Mutating a nanobody against Entamoeba PSF2

The target is the DNA replication complex GINS protein PSF2 from Entamoeba.

Target sequence: MENTQYLSPLQQQFFSQDLCKVEIIPLNKIERLQMIIDNYGPYEEGIKYSIPLWLAIHFKQIGLCKIVIPHWLSLEQLKETLEEEQNNDDFTPLPYYYQEITYALMKYAADDFIDLDDIRGVFEDIRYCRMEKLRAGLRTINEESETIILTNVGASEITLLRDCIKRLFNSITSLSNAVDKAENVDYSHNLRNMNAQSQ

Starting nanobody, numbered sequentially along the chain: QVQLAETGGGLVQPGGARTLSCAASESVLSFYEMGWYRQAPGKPRELVAEIDKDGYILYGDSLKGRFTISRDNAANTVNLQMNNLAPEDTALYYCNAIRYKYARSDNYWGQGTQVTVSS

Backbone model:
């Protein structure tokens, strides 16, 4: 099998900042791994743990775990997200790194998906719909626009938007959609924290 | 509408054990993640344990090993076995049924059952 891959040094540096976490289910006990920055484990077989994406991919590639597909990336949730995206002018909430996480999981954890082909189709429809909204928004920007405020825009979308706006208008002063980047990366943990604080 | 009812609380000696039970009014275990949370006076509510519809368990920080969550789909209940209880485990314990969605989760809570550990 030739599809086993390691993260490039740049990808590993990006994900090691704990900006992207994912849940895993160990297939066997994973002994404590002591790193200079952090300690990881021990992880018991069959218990869920939230860990950095780079570590999860490493464990997955050497056969130590299943990766839990995030709730927002399930087929049912993506269909709901697409419907909301199509019926509203605003962006539907998604994790800040939703594209990066999705592509990494599709590449390194394809066998942990149920209905991967359907998920890929709906996910691409969401991306297309959001891109059309961005293009529509760009048509309304003029030289008098000094500040653009967007909600629920992902990292890749901000990067593309910022590059496009900067080429068209040298006077753009700020983009504002990066509140709580770490919170967006580990959405399952954040949802549980929010759930604990409800009521 | 899902209604959750907790039972099994009460006064416990340090080192003792207690089993909490949560009964659901409807058959929800195959669709929802079920969990136990607790709230001590003056502190935020925190996750104790969660069990998904496939039976995989997520424990809250520093609680693993003493607490065990299980579910009985036939009885439509979720149980929390608590062992080696200490005064810091004194709290109001809540049952929760949730279907996580990024923007809006479908969410149900019980009224809670008090567990008090005293010397």
């Amino acid at each position: 099998m030739e599809n086993t891959q390691y993260l490039s040094p740049l990808q590993q540096q990006f994900f090691s900042q704990d900006l992207c976490k994912v849940e895993i289910i160990p297939l066997n006990k994973i002994e404590r791994l002591q790193m200079i920055i952090d300690n990881y484990g021990p992880y018991e077989e069959g218990i869920k743990y939230s860990i950095p994406l780079w570590l999860a991919i490493h464990f997955k590639q050497i056969g130590l775990c299943k990766i839990v597909i995030p709730h927002w990336l399930s087929l049912e949730q993506l269909k709901e997200t697409l419907e909301e995206e199509q019926n509203n002018d605003d962006f539907t909430p998604l994790p800040y790194y939703y594209q990066e996480i999705t592509y990494a999981l599709m590449k390194y954890a394809a066998d942990d998906f149920i209905d991967l082909d359907d998920i890929r189709g709906v996910f691409e429809d969401i991306r297309y719909c959001r891109m059309e909204k961005l293009r529509a928004g760009l048509r309304t920007i003029n030289e008098e626009s000094e500040t653009i405020i967007l909600t629920n825009v992902g990292a890749s979308e901000i990067t593309l938007l910022r590059d496009c706006i900067k080429r068209l208008f040298n006077s753009i002063t700020s983009l504002s959609n990066a509140v709580d980047k770490a919170e967006n990366v580990d959405y399952s943990h954040n949802l549980r924290n929010m759930n604990a604080q409800s009521q | 509408q899902v209604q959750l009812a907790e039972t099994g609380g009460g006064l416990v000696q340090p080192g003792g054990a207690r089993t909490l039970s949560c009964a659901a009014s409807e058959s929800v275990l195959s669709f929802y993640e079920m969990g136990w949370y607790r709230q001590a006076p003056g502190k935020p509510r925190e996750l104790v344990a969660e069990i998904d519809k496939d039976g995989y368990i997520l424990y809250g920080d520093s609680l693993k090993g003493r607490f065990t969550i299980s579910r009985d789909n036939a009885a439509n209940t979720v149980n929390l076995q608590m062992n080696n209880l200490a005064p810091e485990d004194t709290a109001l314990y809540y049952c929760n049924a949730i279907r996580y969605k990024y923007a809006r989760s479908d969410n149900y809570w019980g009224q809670g059952t008090q567990v008090t550990v005293s010397s």

All structures and outcomes here are computed predictions, and none has been checked in the laboratory.

What does Asn96Ile do to the starting design, our first reference? The binder's Asn96, at the base of CDR3, has no lasting contact with the target. The modelled interaction gets stronger, and the mutant becomes the reference. Ile96 only grazes target Asn195, but binder Arg45 now hydrogen-bonds to that residue's backbone, while binder Tyr100 rests on target Ser188 and hydrogen-bonds to Arg192. The benefit may be indirect, with isoleucine changing how CDR3 sits.

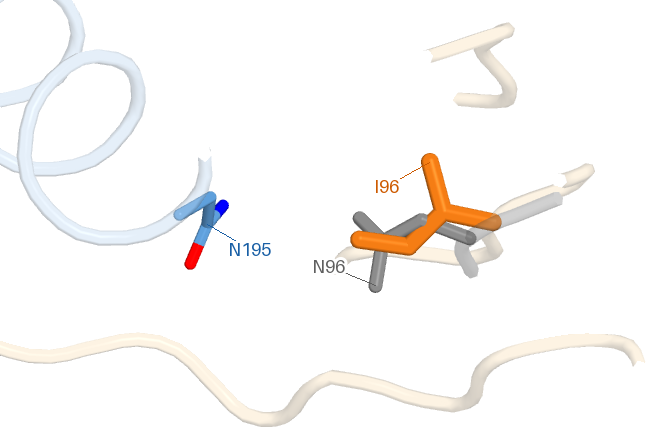
Asn96Ile near target Asn195, with the old side chain gray, the new one orange and target residues blue. Each close-up shows one of several predicted models, with close polar atoms joined by dashes; the text goes by what most predictions agree on, which may be fewer bonds.

How does Tyr102Gly/Ser105Glu fare in CDR3? Tyr102 lies against target Trp72, Pro93, Leu94, Pro95 and Tyr187 and hydrogen-bonds to Glu183 and Tyr187, while Ser105 brushes Leu191. The pair strengthens the modelled interaction and is carried forward. Gly102 hydrogen-bonds through its backbone to target Gln77, and Glu105 makes no steady contact. The binder shifts, its Tyr37 and Arg45 letting go of the target around Asn195. In exchange, binder Ala103 meets target Leu94, and salt bridges join binder Glu33 to Lys48 and binder Arg104 to Glu84. Removing the ring may let the loop settle differently, though neither mutation is tested alone.

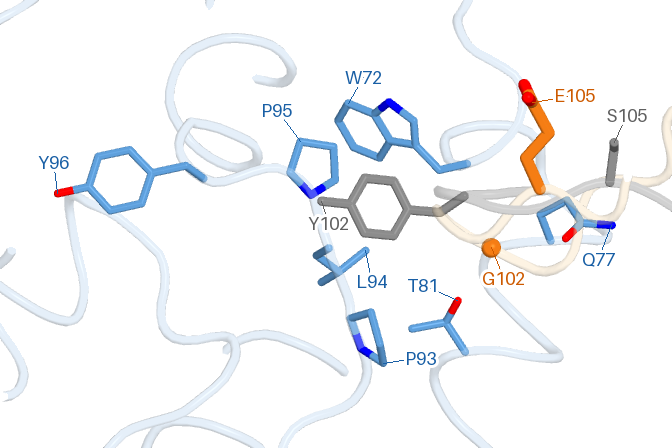
Tyr102Gly/Ser105Glu with target Trp72, Gln77, Thr81 and Pro93 to Tyr96.

What follows from Leu58Tyr/Lys101Glu? Leu58 in CDR2 leans on target Lys48, and Lys101 in CDR3 lightly touches Gln77 and Glu80. The modelled interaction is far weaker, so the reference stays. No reliable placement is found for the binder. A glutamate near target Glu80 could be repelled, and a rigid ring may fit poorly at 58.

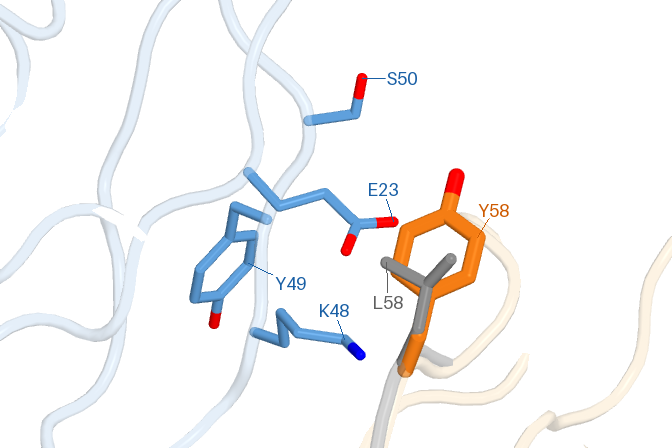
Leu58Tyr laid onto the reference pose, with target Glu23, Lys48, Tyr49 and Ser50.

What about Tyr100Trp/Gly102Arg, both in CDR3? Tyr100 rests on target His71, and Gly102 has its backbone bond to Gln77. This trial greatly weakens the modelled interaction and is discarded. The mutant has no dependable pose. Both replacements add bulk, which plausibly crowds the loop against the target's helical surface.

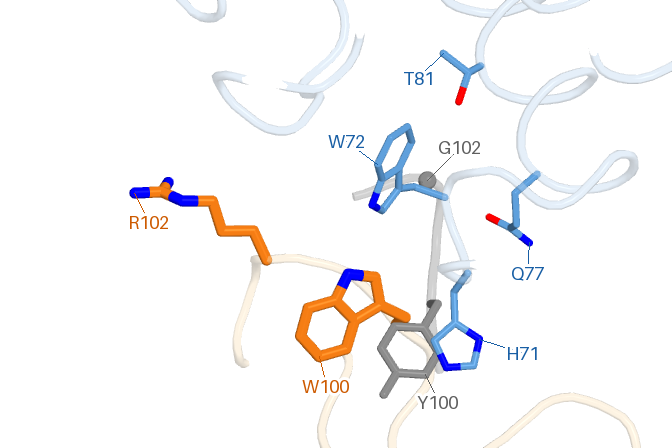
Tyr100Trp/Gly102Arg overlaid on the reference pose, with target His71, Trp72, Gln77 and Thr81.

Where does Tyr56Pro/Arg104Lys lead? Tyr56 in CDR2 contacts target Ile25 and Lys48, while Arg104 pairs with Glu84 and lies on Pro93. The modelled interaction becomes much weaker, and both mutations are dropped. The binder's position is now uncertain. Proline removes the aromatic surface and constrains the backbone, and lysine keeps the charge without arginine's broad, flat end. Either could be responsible.

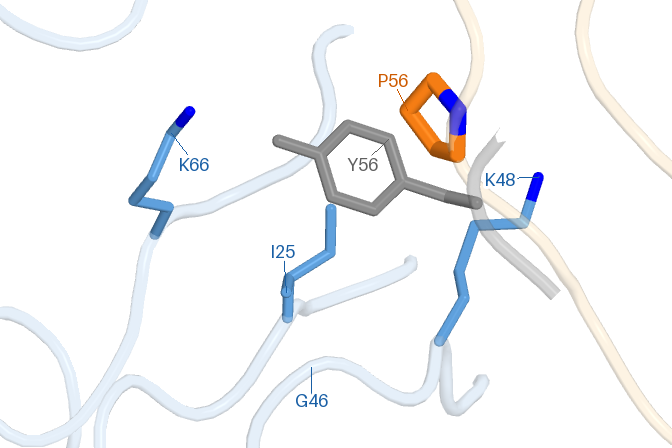
Tyr56Pro with target Ile25, Gly46, Lys48 and Lys66.

What does Tyr56Trp do by itself? The tyrosine again starts against target Ile25 and Lys48. The result is a far weaker modelled interaction, leaving the reference in place. Trp56 keeps both contacts and adds Gly46, but the salt bridge from binder Glu33 to target Lys48 disappears. The larger ring may disturb the arrangement around that lysine, suggesting that this position needs a particular shape as well as aromatic character.

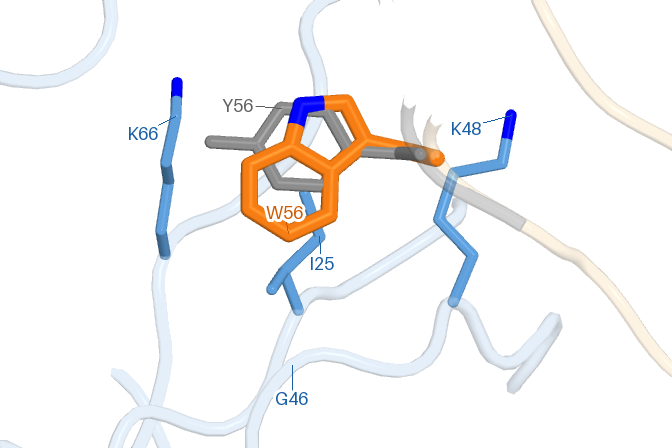
Tyr56Trp with target Ile25, Gly46, Lys48 and Lys66.

How does Leu29Ser/Ile57Val compare? Leu29 in CDR1 makes no steady target contact, and Ile57 in CDR2 forms a backbone-to-backbone hydrogen bond with target Lys48. The modelled interaction gains strength, making this the new reference. Ser29 also stays clear of the target, and Val57 keeps the bond. Binder Tyr32 now meets target His71, although binder Glu33 comes close to the like-charged Glu23. A small loop adjustment is possible, but the contacts do not clearly explain the gain.

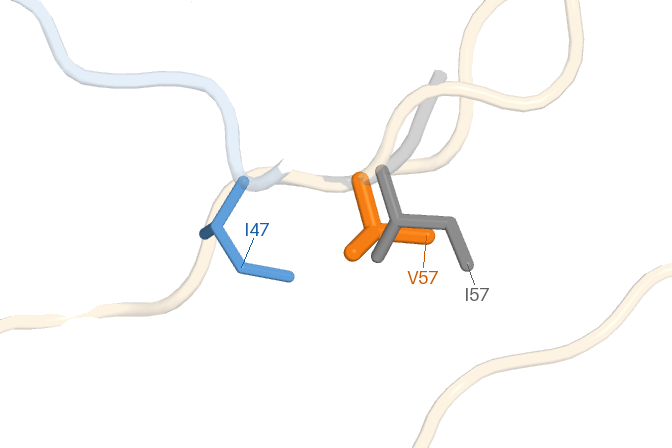
Ile57Val beside target Ile47.

What happens with Tyr56Lys/Tyr100Phe? Besides touching target Ile25 and Lys48, Tyr56 now hydrogen-bonds to Lys66, and Tyr100 still rests on His71. Here the modelled interaction weakens sharply, and the pair is rejected. No trustworthy pose emerges. Lys56 would bring a positive charge between two target lysines, a likely penalty. The cost of removing the hydroxyl at 100 cannot be separated from it.

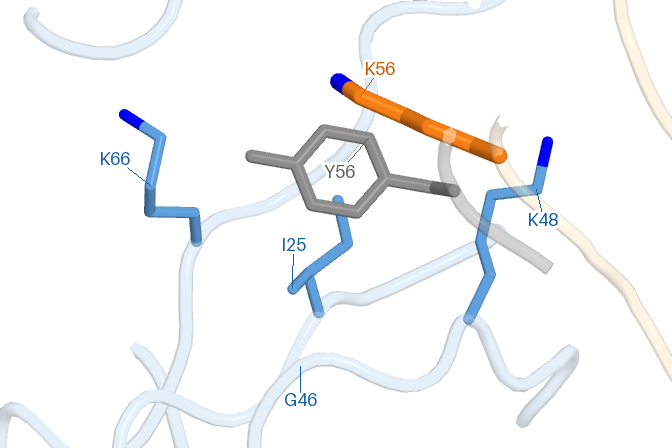
Tyr56Lys with target Ile25, Gly46, Lys48 and Lys66.

And Tyr32Val/Asp52Thr? Tyr32 in CDR1 lies on target His71, and Asp52 in CDR2 forms a salt bridge with Lys48. The modelled interaction is much weaker, so the reference stands. The complex cannot be placed with confidence. Threonine has no charge to offer the lysine, which is a plausible cause, though the ring at 32 goes at the same time.

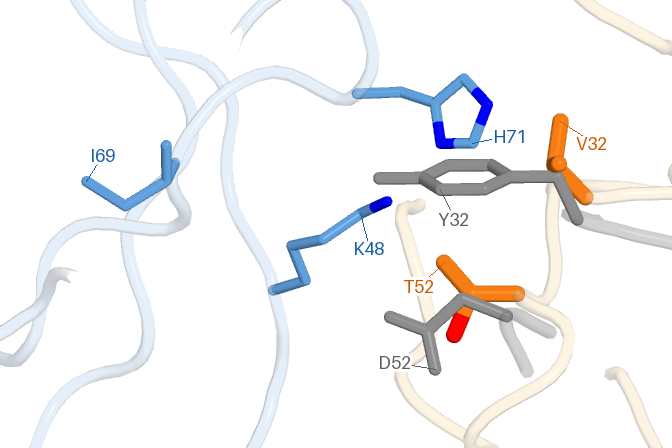
Tyr32Val/Asp52Thr with target Lys48, Ile69 and His71.

What is the effect of Tyr56Asp/Val57Leu? Tyr56 contacts target Ile25, Lys48 and Lys66, and Val57 holds the backbone bond to Lys48. The modelled interaction falls off steeply, and neither mutation is kept. The prediction settles on no convincing pose. Aspartate might complement the lysines, but it cannot cover Ile25 as a ring does. Leucine also lacks the beta branching that favors an extended backbone, so it may share the blame.

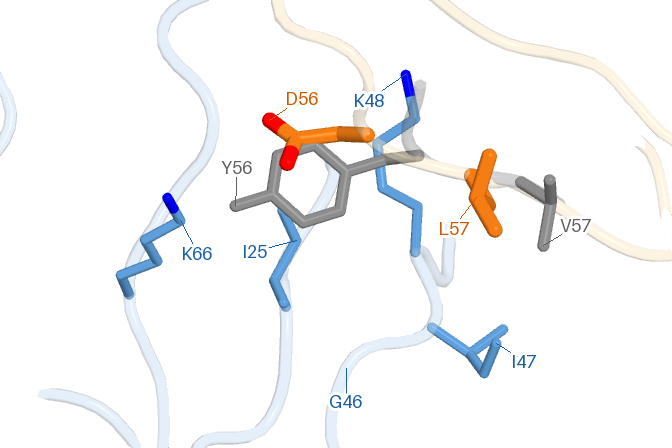
Tyr56Asp/Val57Leu with target Ile25, Gly46, Ile47, Lys48 and Lys66.

How does the design respond to Tyr32Pro/Leu58Met? Tyr32 touches target His71, and Leu58 touches Lys48. A stronger modelled interaction results, and this mutant takes over as the reference. Pro32 has no persistent target contact, whereas Met58 reaches Glu23 and Tyr49 as well as Lys48. Flexible methionine may follow this strand surface better than leucine or tyrosine, though proline could also help by stiffening CDR1. Since the ring at 32 is dispensable here, suspicion for the Tyr32Val/Asp52Thr result shifts toward the lost aspartate.

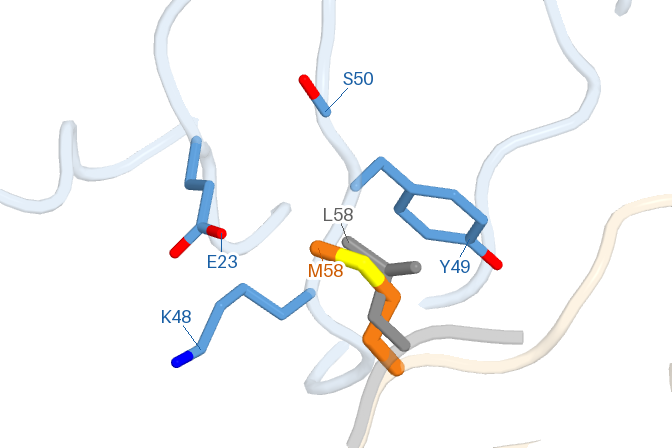
Leu58Met with target Glu23, Lys48, Tyr49 and Ser50.

What comes of Tyr100Thr/Arg104Asn? Tyr100 now spans target His71 and Gln77, while Arg104 engages Glu84 and Pro93. The modelled interaction gets far weaker, and the reference is retained. The binder finds no well-defined position. Both side chains are shorter and asparagine is neutral, so CDR3 probably loses both packing and its salt bridge.

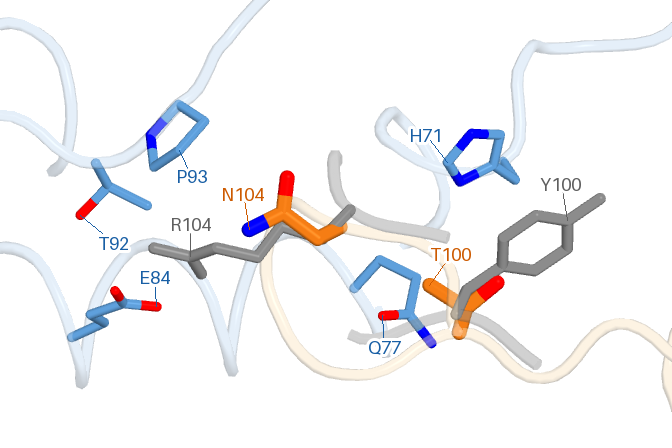
Tyr100Thr/Arg104Asn laid onto the reference pose, with target His71, Gln77, Glu84, Thr92 and Pro93.

What does Ser30Asn/Val57Ile bring? Ser30 in CDR1 has no regular target contact, and Val57 bonds to the backbone of target Lys48. The modelled interaction is essentially unchanged, so the reference stays. Asn30 remains out of contact and Ile57 preserves the bond, which probably leaves the target facing much the same surface.

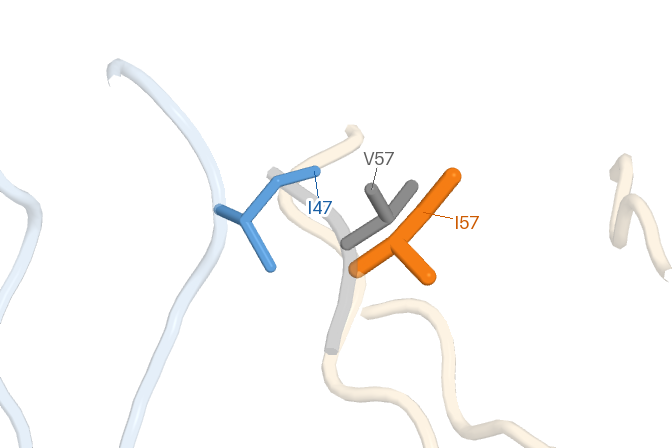
Val57Ile, from the Ser30Asn/Val57Ile trial, beside target Ile47.

What does Val57Ile do alone? The starting point is again valine's backbone bond to target Lys48. The strength of the modelled interaction stays about level, and valine is kept. Isoleucine makes the same bond, so either beta-branched residue seems to serve. This hints that the earlier gain from Leu29Ser/Ile57Val owed more to position 29, although the surrounding sequence has since changed.

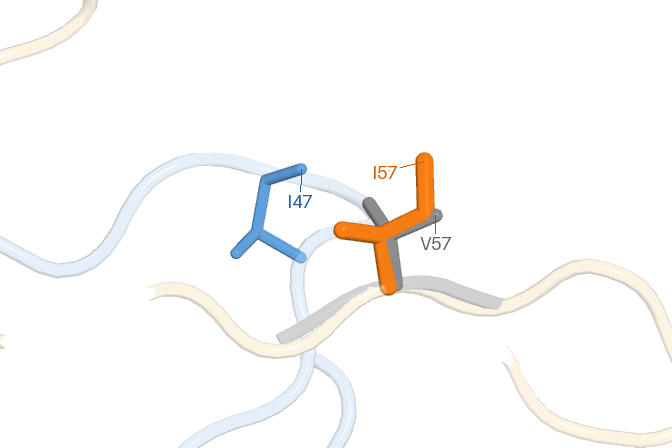
Val57Ile alone beside target Ile47.

How does Tyr100Trp/Arg104Phe turn out? Tyr100 lies against target His71 and Gln77, and Arg104 against Pro93 while pairing with Glu84. The modelled interaction weakens greatly, and the pair is set aside. The binder shifts, with Trp100 keeping only His71 and Phe104 only Pro93. Aromatic bulk apparently cannot replace the salt bridge and the Gln77 contact, though each mutation's share is unknown.

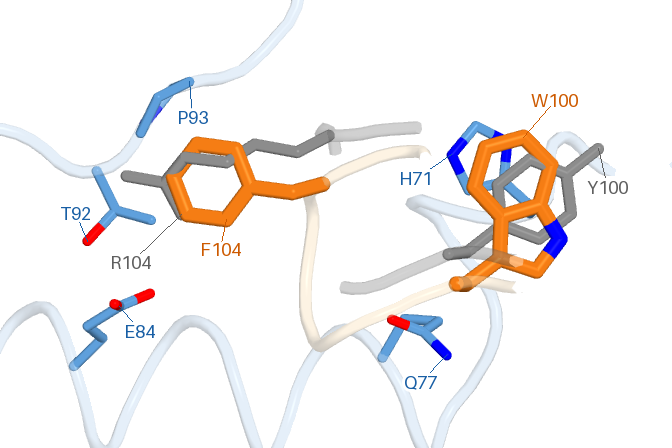
Tyr100Trp/Arg104Phe with target His71, Gln77, Glu84, Thr92 and Pro93.

The best design overall is therefore the reference reached with Tyr32Pro/Leu58Met. It carries Leu29Ser/Tyr32Pro/Ile57Val/Leu58Met/Asn96Ile/Tyr102Gly/Ser105Glu, its interface is confidently predicted, and its modelled interaction is far stronger than at the start.

Final sequence: QVQLAETGGGLVQPGGARTLSCAASESVSSFPEMGWYRQAPGKPRELVAEIDKDGYVMYGDSLKGRFTISRDNAANTVNLQMNNLAPEDTALYYCIAIRYKGAREDNYWGQGTQVTVSS

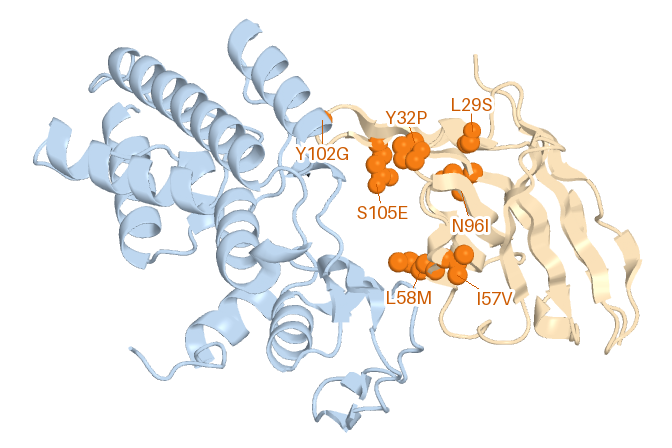
The final complex, with the target pale blue, the binder pale orange and side chains that differ from the start as orange spheres.

The predictions favor a binder that holds two patches of PSF2. Around target Lys48, CDR2 supplies an acidic residue at 52, a backbone hydrogen bond from valine or isoleucine at 57, and a flexible, nonpolar methionine at 58. Tyrosine at 56 covers target Ile25, and even the lone change to tryptophan is unfavorable. Binder Tyr59 rests on target Ile47, and framework Lys64 reaches Pro42 and Glu44, though neither is varied.

On the second patch, the predictions favor a CDR3 with tyrosine at 100 against target His71 and Gln77, lysine at 101 by Glu80, glycine at 102 bonding to Gln77, alanine at 103 on Trp72 and Leu94, and arginine at 104 engaging Glu84 and Pro93. They argue against replacing Tyr56, Tyr100 or Arg104, removing the charge at 52, reversing it at 101, or putting arginine at 102, although most of this evidence comes from paired mutations. CDR1 positions 29, 30 and 32 appear to leave more room for change.